# Fitting a minibinder to the sheet edge of an acetyltransferase

Our target is a protein annotated as an acetyltransferase from Saccharothrix sp. ALI-22-I, or possibly one domain of it. The site is the exposed edge of a beta sheet, from Asp101 to Val106, with a neighbouring strand carrying Ser74 to Lys76 and a helix carrying Arg89.

Here is the target: MHRASRASWVRATPGDGVLHVAGTAGIVGHRSVHPGDVARQCDTALDDIATLLGPANTVRYGLTTPLHPIHLRSIKVYVRHAHDLPAVRTRCATAFSPQADVVSVVSDICRRELLVEIEGIVPVPAP

And here is our starting minibinder, 80 residues long: QEATLFLMLRGELRKVEILSISRDSARVRDEEGNEWLLEGLSAMVIKALIDAQREPGRIYVVQLNPDSERASRLVPPVDR

Folding the sequences together gives this model.
């Protein structure tokens, strides 16, 4: 499956790189939030992405350009229940670039109370 | 056995099977027998397609943007 982790740098080609945003979910600290509420869990996961890409963190990644969720170009979304796919897709369509590729998968998630988890890639120039 | 895979094309979901996967491209066939070449795929999308081949019972939905330049129907020569 996958582990919750911070964003990481992966060089795709010489002079080019990617920033991988590992799975974000409705978790604050060690606690899941909004049990049973996929919409609010999705909002929390999106807020987590914005925080990971924010200026306080991009300096630590060695980036000179501020980032935002709209900079994700490839996104993978884990959704526990197929009936939640439309609500999650609607929120992702609002939060991410219309140029982003999105893969959604109906799958178990590491914590049973989590209904949605989001990960993605930002293409960035290598330092 | 593999997952159920859907490709979102022009606002419509098409159930597809994976024919082959390359470094940044993939060929798929829909239920009408049309073959599609998917190009310019990120490592994340490629991994998801590979995972879909090995994860029976799961549902994947892939949306490539803009799909008009990323998914091309492969039209064989007219066969009479």

A binder strand pairs with that edge through backbone hydrogen bonds, while the binder's helix lies across the sheet. Every structure and binding effect you will see comes from computation rather than experiment. Each variant is made from the current lead, our best design so far, and compared with it.

## The paired strand and the helix

We begin by mutating the binder's valine 61 to alanine. Val61 makes a backbone hydrogen bond with the target's Ser104. The variant scores below the starting design, and the model cannot place it reliably. Alanine keeps the backbone groups, so the likely loss is valine's branched side chain, which favors a strand conformation.

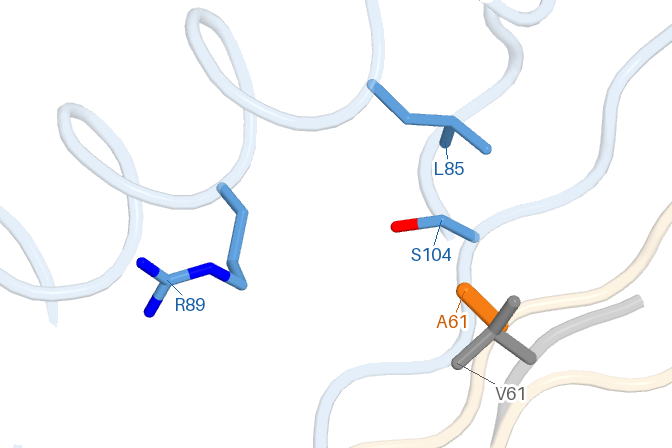
Valine 61 to alanine near Leu85, Arg89 and Ser104, with the old side chain gray, the new one orange and target residues blue. These views use one predicted model apiece and draw its polar contacts as dashes; the text goes by what most predictions agree on, which may be fewer bonds.

On the binder's helix, we change methionine 44 to glutamate. Met44 rests against the target's Ser74, Ile75, Lys76, Glu119, Gly120 and Ile121. By the model, this variant is far less likely to bind. No dependable pose emerges, probably because we are burying a negative charge close to Glu119.

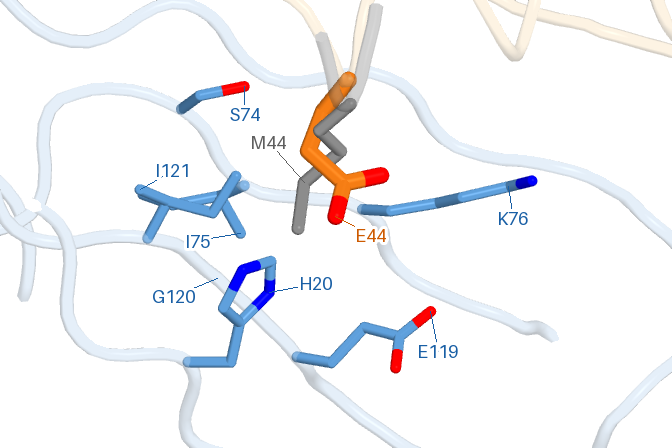
Methionine 44 to glutamate, with the target's His20, Ser74 to Lys76 and Glu119 to Ile121.

Now take valine 62 to alanine, where the valine packs against the target's Val103. This scores far below the lead, with its placement uncertain. A lone methyl group presumably covers too little of that hydrophobic surface.

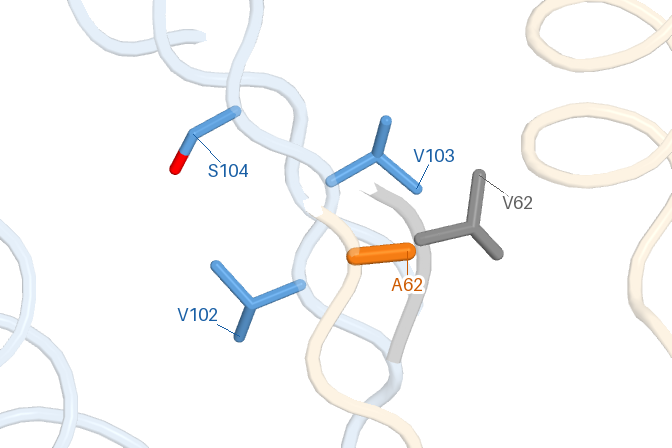
Valine 62 to alanine beside the target's Val102, Val103 and Ser104.

The binder's Ala48 also touches Val103, and we mutate alanine 48 to lysine. The variant lands far below the lead, without a convincing pose. A long, charged side chain probably fits poorly between helix and sheet, especially near the target's positive Lys76.

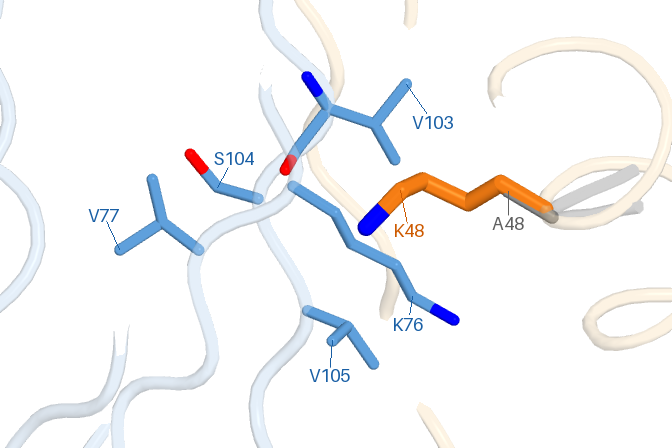
Alanine 48 to lysine, laid onto the earlier pose, with the target's Lys76, Val77 and Val103 to Val105.

At the start of the strand, we try arginine 58 to glutamine. Arg58 lies against the target's Ser107 and hydrogen bonds to it. The variant scores about level with the lead, so we leave it behind. Gln58 only grazes Val105 to Ser107, while the binder's Val45 gains contact with Asp101. The arginine appears dispensable.

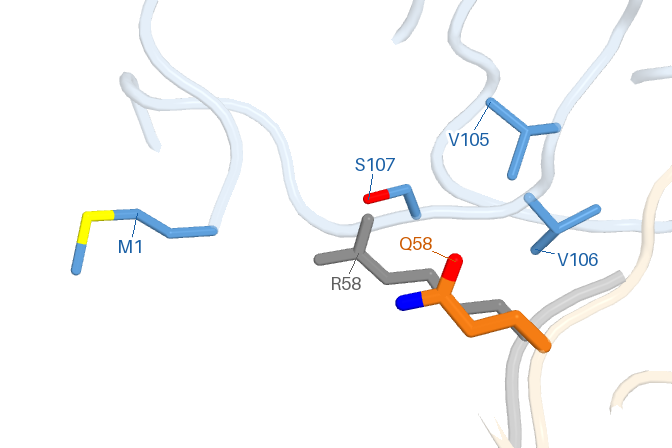
Arginine 58 to glutamine, with the target's Met1 and Val105 to Ser107.

Back where the helix meets Val103, we change alanine 48 to isoleucine. The model finds this less likely to bind and offers no trustworthy pose. Isoleucine is uncharged, so the result suggests that space itself is limited here.

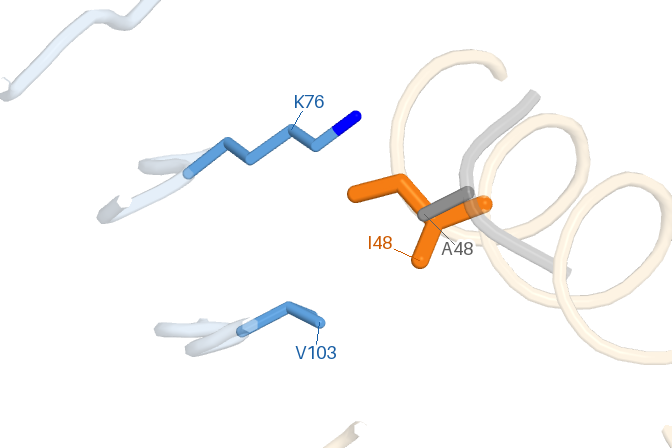
Alanine 48 to isoleucine near the target's Lys76 and Val103.

Next come two mutations together: alanine 48 to glycine, at that same Val103 contact, and tyrosine 60 to valine, where the ring packs on the target's Val105. The pair scores far below the lead, and its position is unresolved. Glycine can loosen a helix and valine covers less surface, but we cannot apportion the blame.

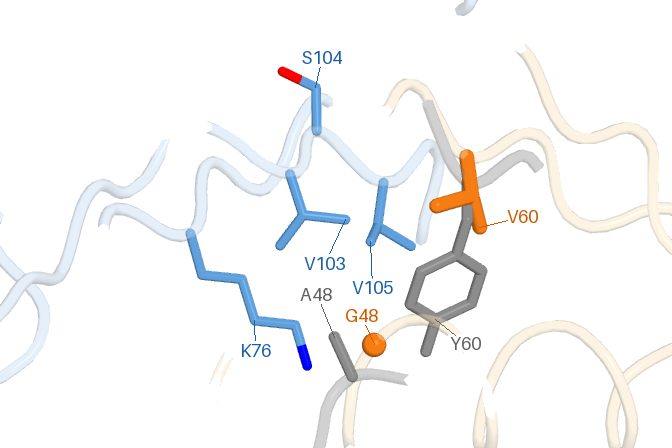
Alanine 48 to glycine and tyrosine 60 to valine, with the target's Lys76 and Val103 to Val105.

What about tyrosine 60 to alanine alone, taking the ring away from Val105? By the model, binding becomes far less likely, and again there is no reliable pose. The broad ring probably provides a hydrophobic cover that a small side chain cannot.

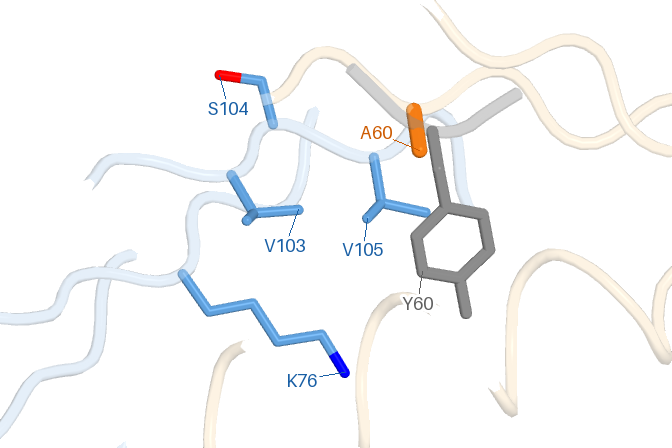
Tyrosine 60 to alanine, with the target's Lys76 and Val103 to Val105.

## Around Val103 and Ser107

On the helix, Val45 packs against the target's Val103, and we mutate valine 45 to isoleucine. This scores above the starting design and becomes the current lead. Ile45 keeps the Val103 contact and also reaches Asp101, so its extra carbon plausibly fills spare room.

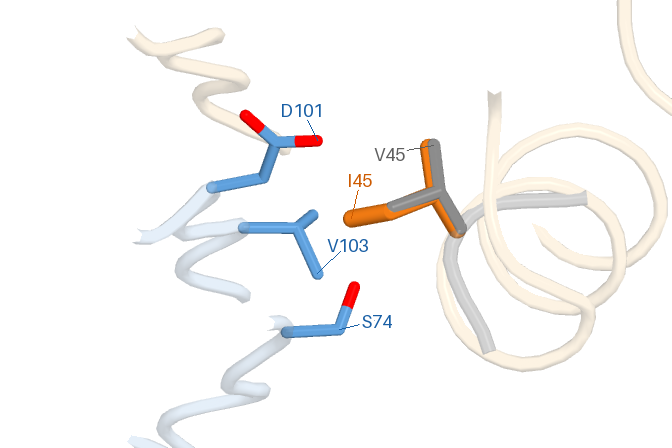
Valine 45 to isoleucine, with the target's Ser74, Asp101 and Val103.

We now combine lysine 15 to arginine with arginine 58 to lysine. Lys15 has no persistent target contact, and Arg58 in this lead simply rests on Ser107. The variant is more likely to bind, by the model, and we carry both mutations forward.

Lys58 adds a hydrogen bond to Ser107, while Arg15 still makes no lasting contact. Elsewhere, the binder's Met44 gains packing on Ile121, and its Asn65 loses packing on Ala100. The hydrogen bond may help, but neither mutation is tested alone.

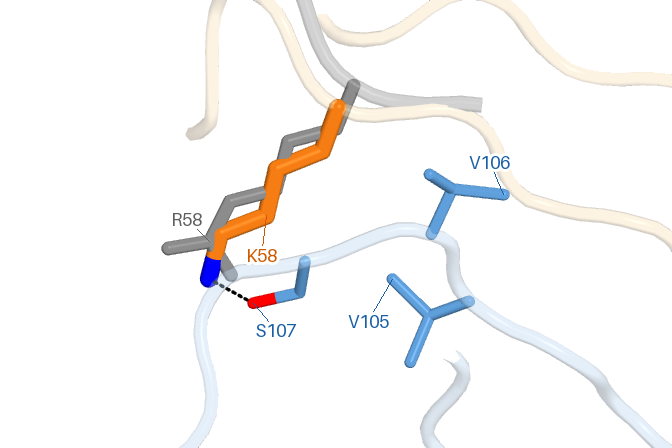
Arginine 58 to lysine beside the target's Val105 to Ser107.

Returning to the backbone pairing with the target's Ser104, we try valine 61 to leucine. It scores far below the lead. Leu61 keeps the hydrogen bond and even packs on Arg89, so the contacts do not explain the drop. Like alanine, leucine lacks branching next to the backbone, which may matter in this strand.

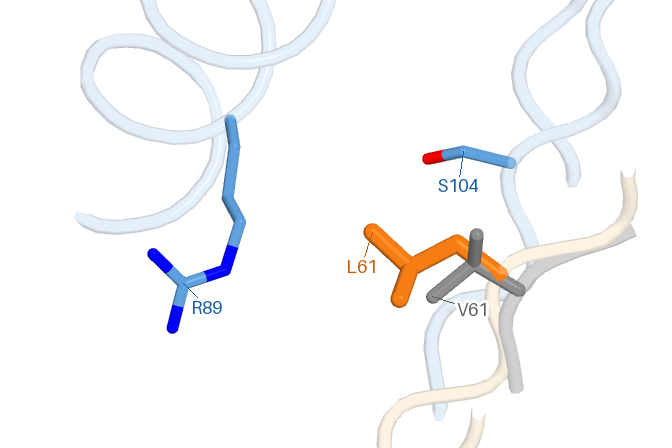
Valine 61 to leucine, with the target's Arg89 and Ser104.

Then we mutate lysine 58 to histidine, replacing a side chain that both packs on Ser107 and hydrogen bonds to it. The variant falls below the lead. His58 retains only the packing. The binder's Asp51 gains a salt bridge with Lys76, but Met44 loses Ile121. Perhaps the stiffer ring suits this spot less well, although the earlier glutamine lost the hydrogen bond at no clear cost.

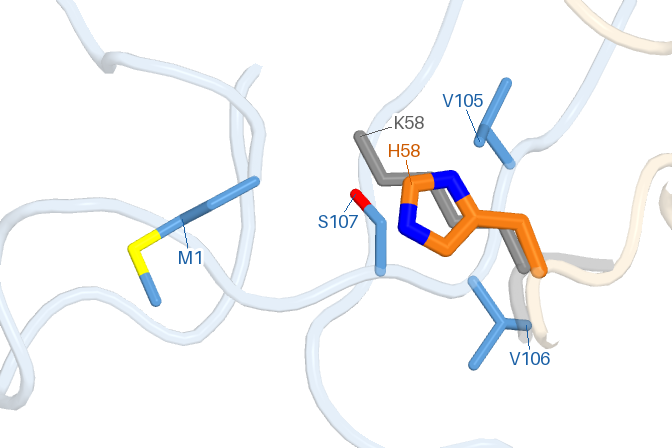
Lysine 58 to histidine, with the target's Met1 and Val105 to Ser107.

We revisit valine 62 to alanine in this lead, where the valine still contacts Val103. Once more, the model finds binding far less likely. Ala62 does touch Val103, though Lys58 loses its packing on Ser107. Merely touching seems insufficient, and valine's bulk probably helps seat the strand.

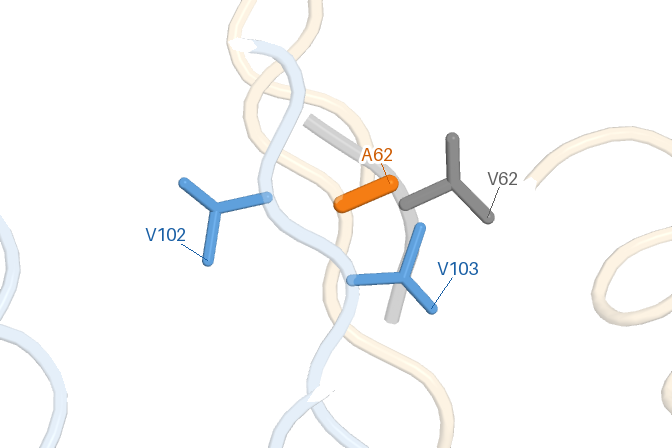
Valine 62 to alanine beside the target's Val102 and Val103.

Suppose we change isoleucine 45 back to valine, shortening the side chain that spans Asp101 and Val103. This scores far below the lead. Val45 reaches only Val103, which supports the idea that the extra carbon fills useful space.

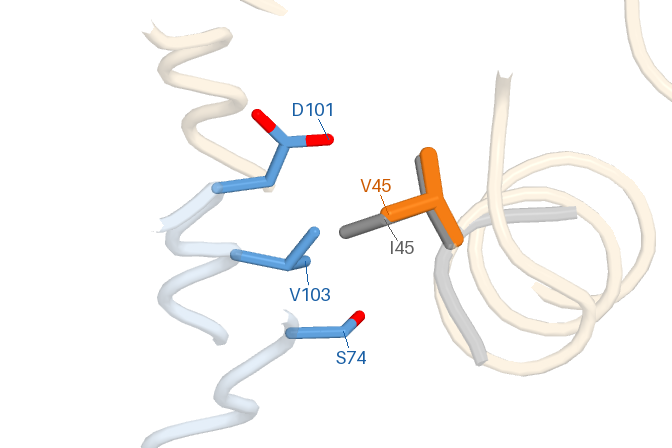
Isoleucine 45 to valine, with the target's Ser74, Asp101 and Val103.

Here we pair isoleucine 45 to serine with tyrosine 60 to valine, altering residues that pack on Asp101 and Val103, and on Val105, respectively. By the model, the variant is far less likely to bind, and it has no settled pose. Both mutations remove hydrophobic bulk, so either could be responsible.

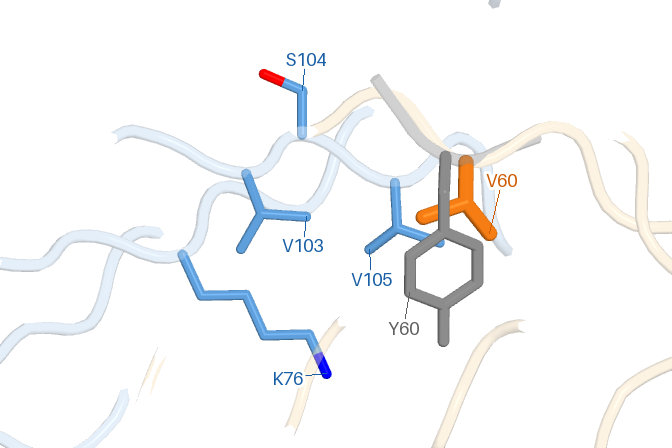
Tyrosine 60 to valine, laid onto the earlier pose, with the target's Lys76 and Val103 to Val105.

## The loop beside Asp101

Just past the strand, the binder's Leu64 packs on the target's Asp101. We mutate leucine 64 to isoleucine. The variant scores above the lead and takes its place.

Ile64 itself only brushes Ala100 and Asp101, but the helix contacts rearrange. The binder's Ser42 switches its hydrogen bond from Ser74 to Asp101, and Met44 trades Lys76 and Gly120 for Asp101 and Val103. The benefit may therefore be indirect, through how the helix sits.

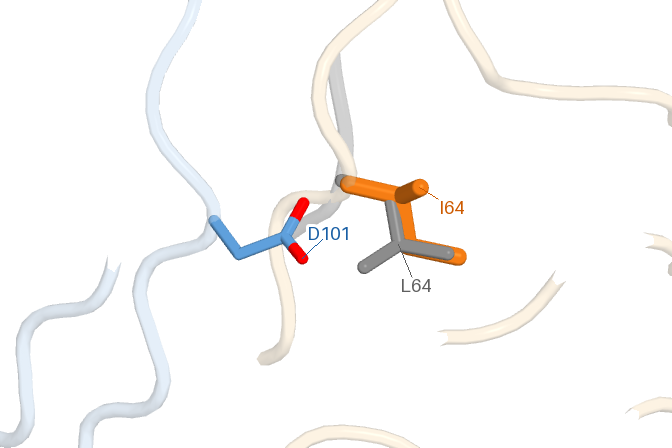
Leucine 64 to isoleucine beside the target's Asp101.

Now we combine threonine 4 to asparagine with asparagine 65 to serine. Thr4 has no regular target contact. Asn65 packs on Gln99, hydrogen bonds to its backbone, and uses its own backbone to bond with Asp101. The pair scores far below the lead.

The binder adopts a different pose, with Ser65 just skimming the target's Thr24 and Ile27. Serine may be too short to anchor the loop, but the mutation at position 4 could also disturb the fold.

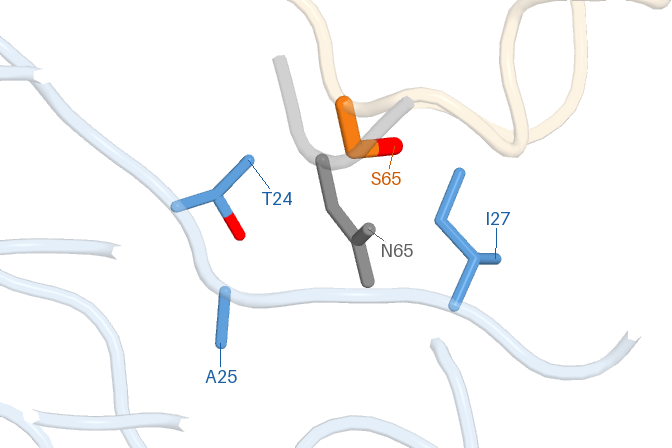
Asparagine 65 to serine, with the old binder laid onto the new pose and the target's Thr24, Ala25 and Ile27.

## What this surface asks for

Our best design carries lysine 15 to arginine, valine 45 to isoleucine, arginine 58 to lysine and leucine 64 to isoleucine. It scores far above the start, and its interface is confidently predicted.

Here is its sequence: QEATLFLMLRGELRRVEILSISRDSARVRDEEGNEWLLEGLSAMIIKALIDAQREPGKIYVVQINPDSERASRLVPPVDR

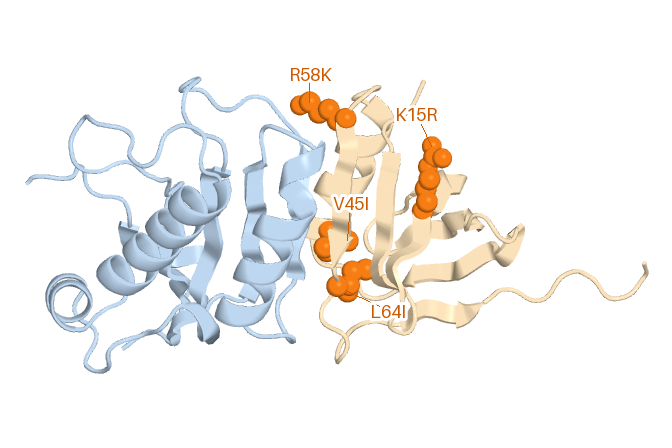
The final complex, with the target pale blue, the binder pale orange and side chains that differ from the start as orange spheres.

The predictions favor a strand whose Ile59, Val61 and Gln63 pair with the backbone of the target's Val106, Ser104 and Val102. On that strand, they prefer valine at 61, valine over alanine at 62, and a large ring at 60 covering the target's Val103 and Val105.

On the binder's helix, they favor closely fitted hydrophobic side chains: methionine at 44, isoleucine at 45 and a small alanine at 48. In the loop, isoleucine is preferred at 64, and Asn65 is worth keeping, though its evidence comes from a double mutation. Position 58 seems more tolerant, and its lysine has no steady contact in the final model.

By these predictions, we should avoid glutamate at 44, bulk or charge at 48, histidine at 58, alanine or leucine at 61, and smaller side chains at 45, 60 and 62.